# Designing a minibinder against a Legionella coiled-coil protein

The target is a coiled-coil protein from Legionella.

Target sequence: MPLFTWGTLHEIGVVLSGWELNNLIKLNITLGSHFLNLENRLIAAEDEMQLLKQSNAQALTPEEQKRLEELKRTINNIDSEKKRCVPELNLISRLIETKKNQEQYWENLNLKKESQFNPGAGG

Starting binder sequence: SKSDKKLQEKIVELVKELLKDKVKEEDITSLKYAFINTNDPELIKKRIKRIVRRNNPEDVSKFEELIKDDDLSAEEWKEILAELIEFFEKKQQ

The predicted pose of the binder on its target:
């Protein structure tokens, strides 16, 4: 499942490009928490699968084999979901970087203007 | 400390060597959000270990051995993450 269901990546980018930097940062933290939750579930499933293999070096019971197949499906589904989220997360990260660079550019331009009017203030 | 900086450098170089150009976009995303959203060294280590295991299962034990007795702080682990993220993002450019 992608993080945004209401538009294409381009449409999402157009909407979010109008957001203030602080709101993009808050959104990034929130969506990052969802991504990390997917990873927590993935790690737990991988850990259980590894324990099943270690505990049953000889052979798995039918119940253990069924659980192993469920874990494999869970891992594949979560991996697919994570991969679909990545372009959206990368978009938000790029928008944040762009906004930070724009603010720094305008701040540097203003600092040059003040330095021209107050040359002895540098220090 | 100086010994902690030496260990940090060893960890970064080992992870770069073990992963080389095998790192996927979702792996970089995982490192980024571990940096942003967690302050727990054990969670950071677990995420790096998972990425190493997925991409180099034969040599993940080298990473496990290097970090088995580490006492690095969350801040020091975040410095490691920052170096790895910067390195791997440049390789994807």
């Amino acid at each position: 499942m992608p993080l945004f269901t209401w538009g294409t990546l381009h449409e999402i980018g157009v909407v979010l490009s109008g957001w203030e930097l602080n709101n993009l940062i808050k959104l990034n933290i929130t969506l990052g928490s969802h991504f990390l939750n997917l990873e927590n579930r993935l790690i737990a499933a991988e850990d259980e699968m590894q324990l099943l293999k270690q505990s049953n070096a000889q052979a798995l019971t039918p119940e253990e084999q069924k659980r192993l197949e469920e874990l494999k499906r869970t891992i594949n589904n979560i991996d697919s979901e994570k991969k679909r989220c990545v372009p959206e997360l990368n978009l938000i990260s790029r928008l944040i970087e762009t906004k930070k660079n724009q603010e720094q550019y305008w701040e540097n331009l203003n600092l040059k203007k003040e330095s021209q009017f107050n040359p002895g203030a540098g220090g | 400390s100086k010994s902690d900086k030496k260990l940090q450098e060893k960890i970064v170089e080992l992870v770069k060597e073990l992963l080389k150009d095998k790192v996927k976009e979702e792996d970089i995303t995982s490192l980024k959000y571990a940096f942003i959203n967690t302050n727990d060294p054990e969670l950071i280590k677990k995420r790096i270990k998972r990425i190493v295991r997925r991409n180099n299962p034969e040599d993940v034990s080298k990473f496990e051995e290097l970090i088995k007795d580490d006492d690095l702080s969350a801040e020091e682990w975040k410095e490691i993450l920052a170096e790895l993220i910067e390195f791997f993002e440049k390789k994807q450019q």

All structures and outcomes here are computed predictions, not measurements.

## Trial 1: S30A

What happens when Ser30, on the binder's second helix, becomes alanine?

Result: S30A is predicted to be tolerated, and the starting design remains the current lead. Serine's hydrogen bond to target Glu39 gives way to simple packing against that residue. Binder Arg47 also loses its salt bridge to Glu39, so neither polar link appears essential.

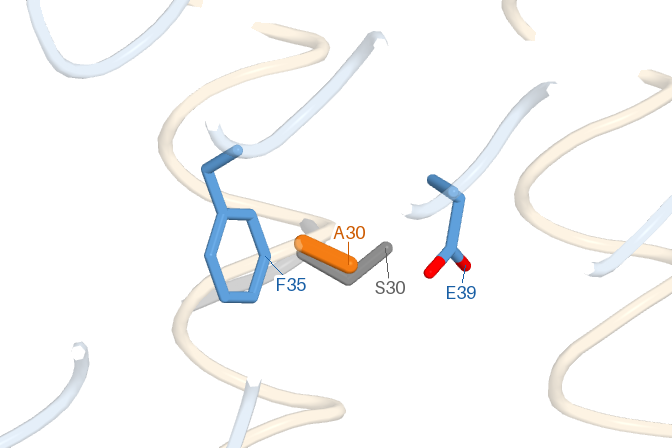
S30A near target Phe35 and Glu39, with the old side chain gray, the new one orange and target residues blue. Throughout, dashed lines are the polar contacts of just the one model drawn; some don't hold up in repeat predictions, and the text doesn't count them.

## Trial 2: N37Q

How does the binder respond if Asn37, on the same helix, is lengthened to glutamine?

Result: The mutation is expected to hurt and is dropped. Like asparagine, glutamine hydrogen-bonds to target Ser33 and the Ile29 backbone while resting against Leu36. Binder Arg47 loses its hydrogen bond to the target's Leu36 backbone, but that also happened with S30A, so the contacts offer no clear explanation.

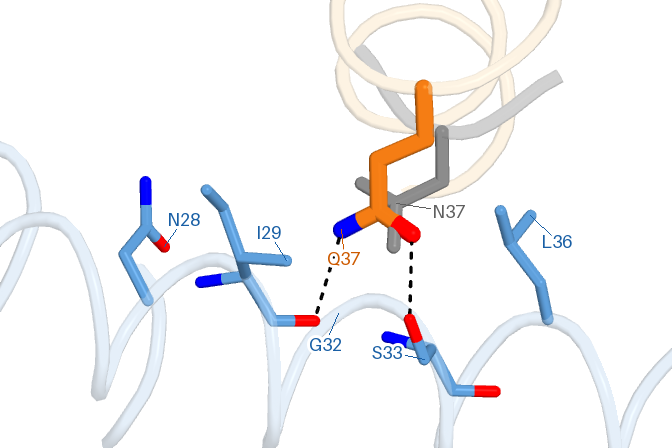
N37Q with target Asn28, Ile29, Gly32, Ser33 and Leu36.

## Trial 3: T29H

What does histidine do in place of Thr29 on the second helix?

Result: T29H is expected to reduce affinity, so threonine stays. Threonine sits against target Phe35 and Val86. Histidine keeps those contacts, extends to Leu89 and hydrogen-bonds to Asn90. More contact is not necessarily a better fit, and the ring may be too bulky here.

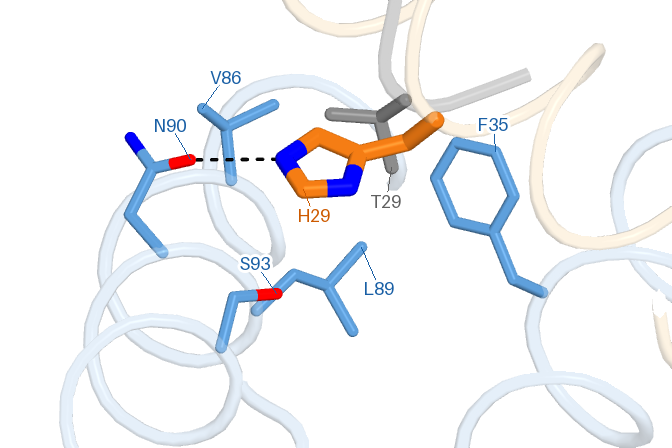
T29H with target Phe35, Val86, Leu89, Asn90 and Ser93.

## Trial 4: Y33S

What follows when Tyr33, on the second helix, is replaced by serine?

Result: This is predicted to be highly damaging and is discarded. Tyrosine lies against target Asn28, Gly32, Leu36 and Leu89, and hydrogen-bonds to Asn28. Serine offers only a hydrogen bond to the Gly32 backbone, and binder Asn37 loses its hold on target Ile29 and Leu36. The ring probably anchors this region by filling the space above the glycine, which has no side chain.

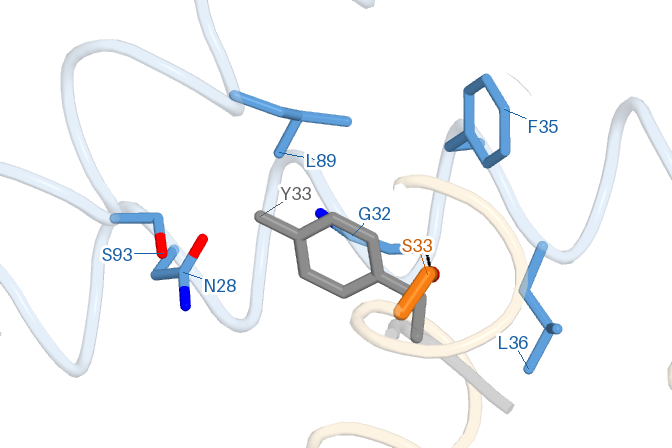
Y33S with target Asn28, Gly32, Phe35, Leu36, Leu89 and Ser93.

## Trial 5: R47Q

On the binder's third helix, what is the effect of exchanging Arg47 for glutamine?

Result: R47Q is expected to hurt, and the current lead stands. Arginine forms a salt bridge with target Glu39, hydrogen-bonds to Asn40 and the Leu36 backbone, and leans on Leu36. Glutamine merely grazes Glu39, Asn40 and Ile43, apparently offering little in exchange.

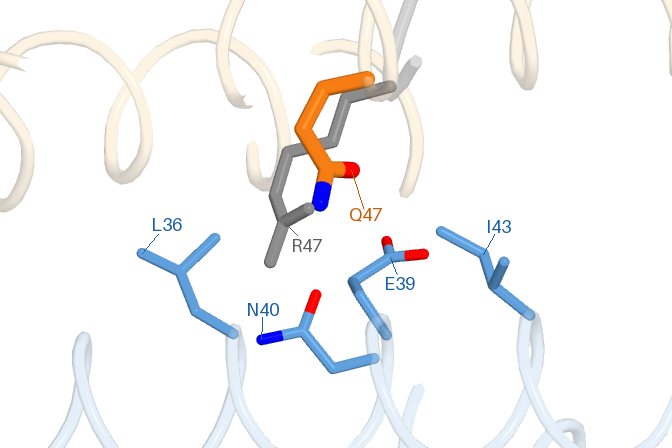
R47Q with target Leu36, Glu39, Asn40 and Ile43.

## Trial 6: N37L

How does leucine compare with asparagine at binder position 37?

Result: N37L is expected to enhance affinity, and this design becomes the current lead. The hydrogen bonds to target Ser33 and the Ile29 backbone disappear, and leucine settles against Ile29, Gly32 and Leu36. Covering this largely nonpolar patch is probably worth more than hydrogen bonds that must compete with water. The gain comes even though binder Glu26 now lies near the like charge of target Asp79.

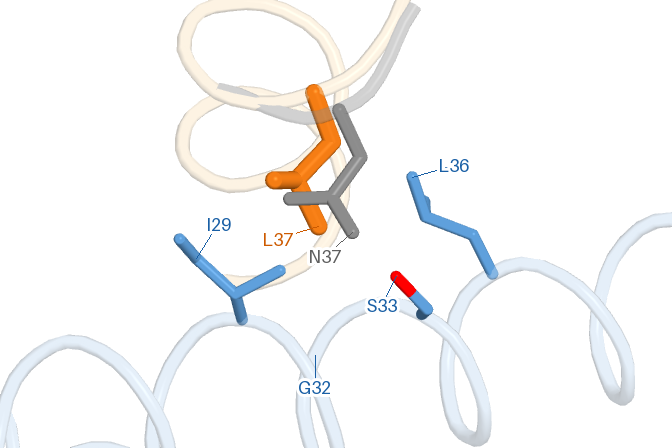
N37L with target Ile29, Gly32, Ser33 and Leu36.

## Trial 7: E26H

What happens when Glu26, on the second helix, becomes histidine?

Result: The prediction is that E26H is damaging, so it is set aside. Histidine keeps the packing against target Lys83 and removes the like-charge pairing with Asp79, which might seem useful. However, target Lys82 and Lys83 are positively charged, and a negative side chain may suit the area overall.

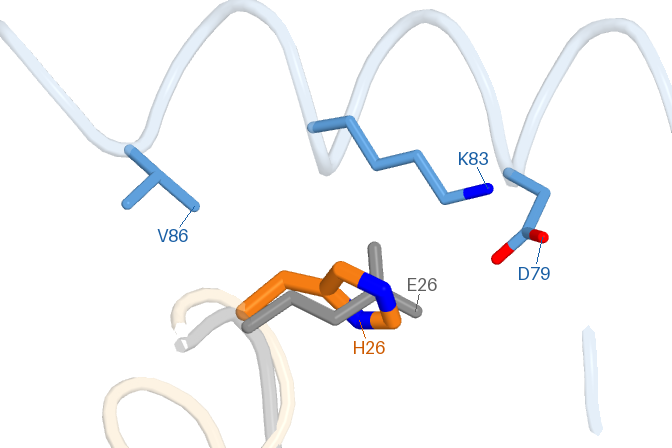
E26H with target Asp79, Lys83 and Val86.

## Trial 8: I36Q

What comes of replacing Ile36, on the second helix, with glutamine?

Result: I36Q is predicted to be advantageous and joins N37L in the current lead. Isoleucine has no lasting contact with the target, whereas glutamine hydrogen-bonds to Asn28, plausibly putting an idle position to use. Binder Arg54 also no longer sits close to the like charge of target Lys82, which may contribute.

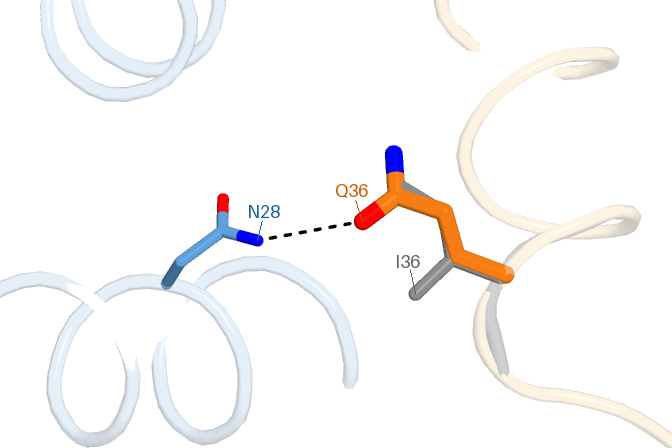
I36Q with target Asn28.

## Trial 9: E26H

With Gln36 in the binder, how does histidine fare at position 26?

Result: Again it is expected to hurt, and Glu26 is kept. Histidine still rests on target Lys83, and binder Arg54 gains a salt bridge to Asp79. Meanwhile, binder Tyr33 loses a hydrogen bond that it makes to target Ser93 in the current lead. The repeated outcome supports a preference for glutamate over histidine.

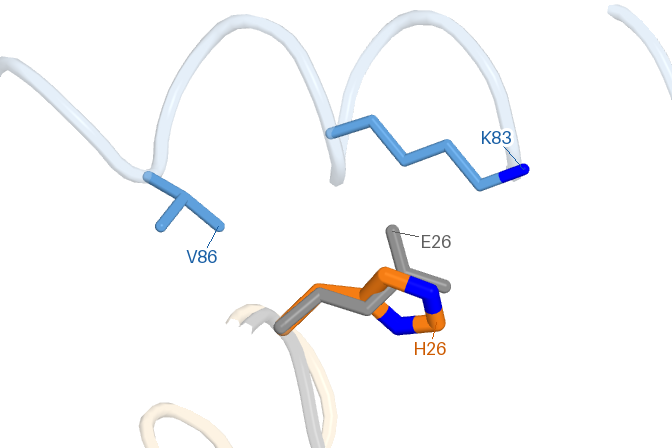
E26H with target Lys83 and Val86.

## Trial 10: L37F

What if the binder's Leu37 becomes phenylalanine?

Result: L37F is expected to reduce affinity sharply and is rejected. The ring still touches target Ile29 and Leu36 but loses leucine's contact with Gly32. Both side chains are hydrophobic, so shape probably matters: a broad, rigid ring may not nestle against the helix as leucine does.

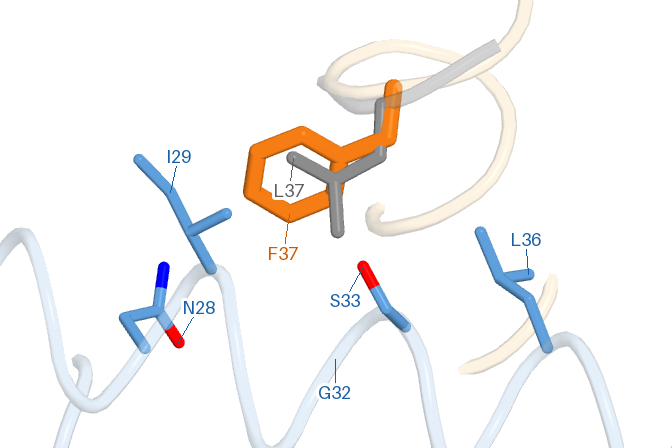
L37F with target Asn28, Ile29, Gly32, Ser33 and Leu36.

## Trial 11: L37E

How does glutamate perform in place of Leu37?

Result: It is predicted to be severely damaging, so leucine stays. Of leucine's target partners, glutamate retains only Leu36, and a charge is likely costly on this nonpolar patch. Hydrogen bonds also vanish between binder Thr29 and target Asn90, binder Tyr33 and target Ser93, and binder Gln36 and target Asn28.

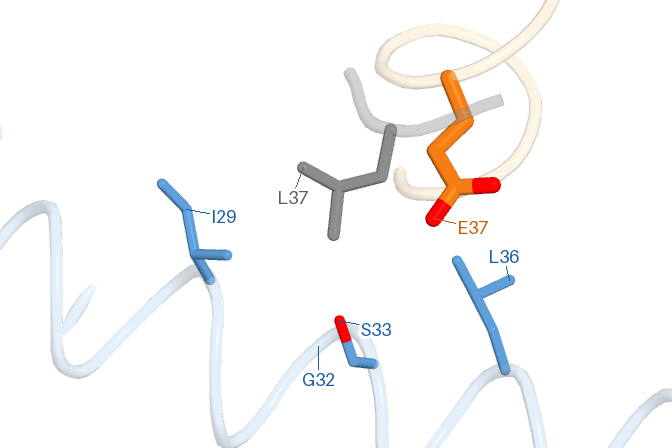
L37E with target Ile29, Gly32, Ser33 and Leu36.

## Trial 12: L43H

What does changing Leu43 to histidine do on the third helix?

Result: L43H is predicted to be tolerated, leaving the current lead unchanged. Either side chain only brushes target Asn40, which suggests that this position lies at the fringe of the interface.

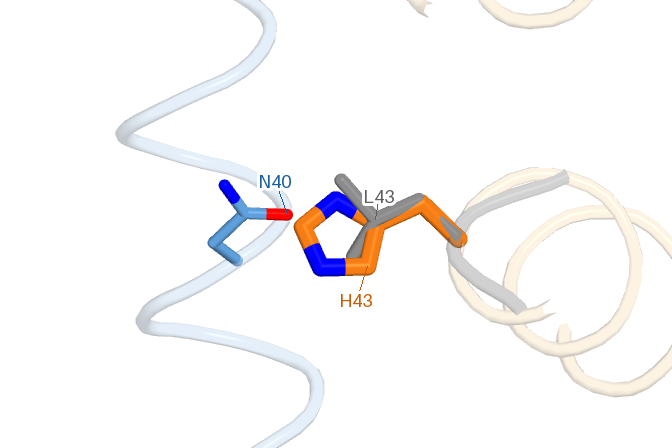
L43H with target Asn40.

## Trial 13: T29L

What is the effect of leucine in place of the binder's Thr29?

Result: T29L is expected to hurt and is not adopted. In the current lead, threonine touches target Phe35 and Leu89 and hydrogen-bonds to Asn90. Leucine adds contact with Val86 but cannot form that bond, and binder Tyr33 and Gln36 lose their hydrogen bonds to target Ser93 and Asn28. Since histidine bonded to Asn90 and also fared worse, excess size is the likelier shared cause.

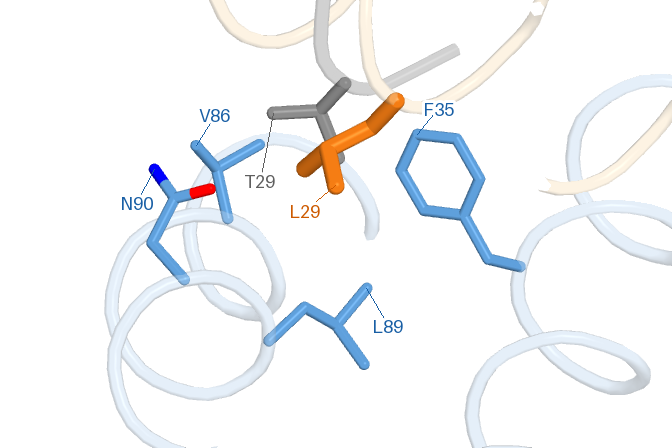
T29L with target Phe35, Val86, Leu89 and Asn90.

## Trial 14: L37N

What happens if binder position 37 returns to asparagine, with Gln36 beside it?

Result: The reversal is expected to reduce affinity greatly, and Leu37 is retained. Asparagine restores the hydrogen bonds to target Ser33 and the Ile29 backbone but gives up packing on Ile29 and Gly32. Here too, nonpolar coverage seems the more valuable.

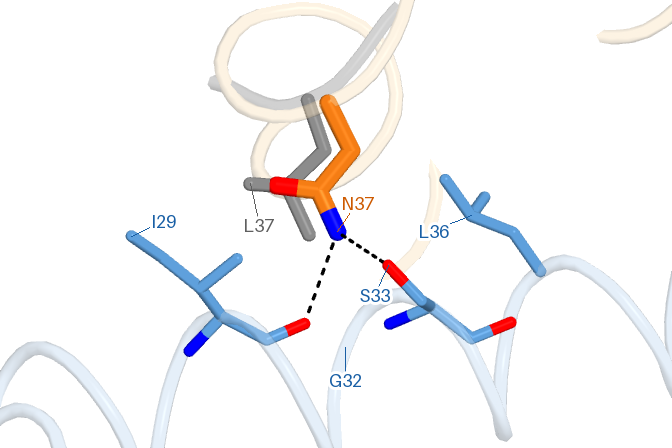
L37N with target Ile29, Gly32, Ser33 and Leu36.

## Trial 15: R47K

How does lysine compare with the binder's Arg47?

Result: The swap is predicted to be tolerated, with no clear gain, so the current lead stands. Lysine preserves the salt bridge to target Glu39, the hydrogen bond to Asn40 and the packing on Leu36. The hydrogen bond to the Leu36 backbone goes, and appears dispensable.

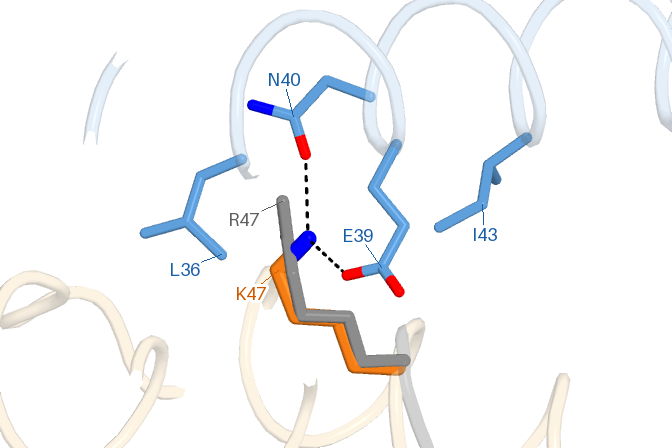
R47K with target Leu36, Glu39, Asn40 and Ile43.

## Trial 16: L37A

What follows when the binder's Leu37 is replaced by alanine?

Result: L37A is expected to hurt badly and is discarded. Alanine scarcely reaches target Leu36 and loses Ile29 and Gly32 altogether. Being nonpolar is apparently not enough without the length to cover the patch.

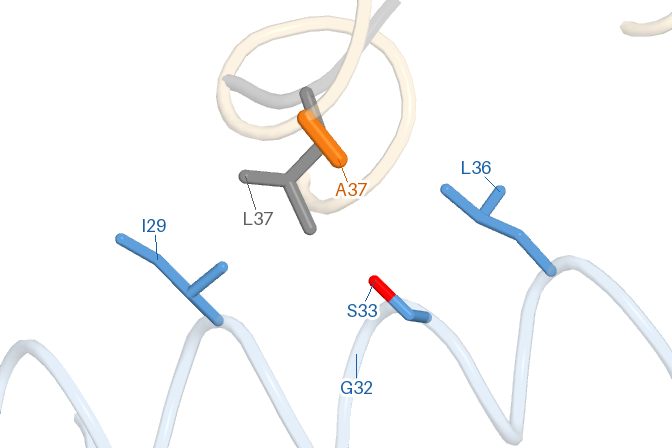
L37A with target Ile29, Gly32, Ser33 and Leu36.

## Trial 17: R47I

What does isoleucine do in place of the binder's Arg47?

Result: R47I is expected to help, and the design becomes the current lead. Isoleucine gives up arginine's salt bridge and hydrogen bonds and simply packs against target Glu39. Binder Ser30 now packs on Glu39 too, and binder Glu26 on target Lys82.

There are apparent costs: binder Asp27 approaches the like charge of Glu39, and binder Arg50 loses its salt bridge to target Glu46. The contacts do not fully explain the gain. Since glutamine fared worse in an earlier design, the benefit may lie in compact nonpolar packing rather than in removing the charge.

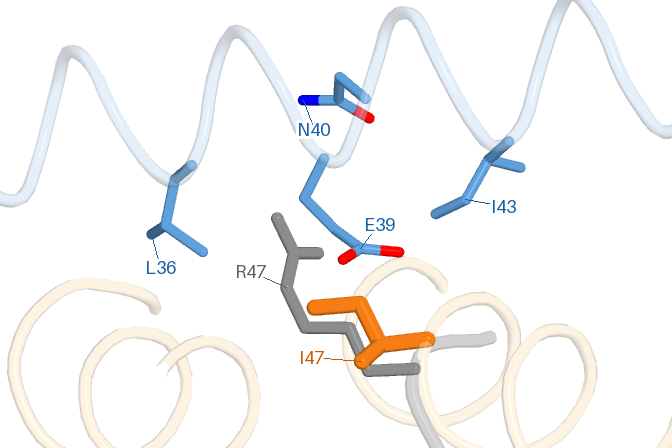
R47I with target Leu36, Glu39, Asn40 and Ile43.

## The final design

The best design overall carries I36Q/N37L/R47I. It is predicted to bind far better than the starting design, and its interface is modelled with confidence.

Final binder sequence: SKSDKKLQEKIVELVKELLKDKVKEEDITSLKYAFQLTNDPELIKKIIKRIVRRNNPEDVSKFEELIKDDDLSAEEWKEILAELIEFFEKKQQ

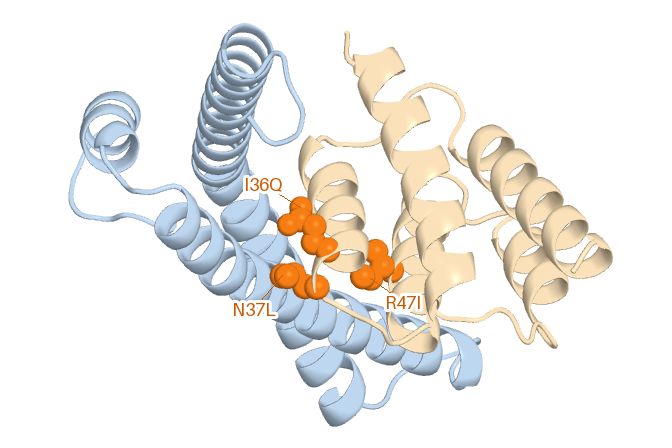
The final complex, with the target pale blue, the binder pale orange and the side chains that differ from the start as orange spheres.

## What this target wants from a binder

The predictions favor a well-fitted nonpolar center on the binder's second helix. Tyr33 covers target Gly32, Leu36 and Leu89 and hydrogen-bonds to Asn28, and shrinking it to serine is very costly. Position 37 favors leucine against target Ile29, Gly32 and Leu36, while the smaller, aromatic, polar and charged alternatives all fare worse.

Around this center, the predictions favor compact Thr29 beside target Phe35, Gln36 reaching target Asn28, and Glu26 beside target Lys82 and Lys83. Histidine or leucine at binder position 29 and histidine at 26 are best avoided. Position 30 accepts alanine, and position 43 accepts histidine.

On the third helix, position 47 favors isoleucine against target Glu39, with arginine and lysine behind it and glutamine worse than arginine. In the final model, binder Arg50, Arg53 and Arg54 form salt bridges with the acidic stretch of target Glu39, Glu46, Asp47 and Asp79, although no trial tests these arginines directly. Overall, the predictions favor side chains that match the local shape over those that merely add contacts or hydrogen bonds.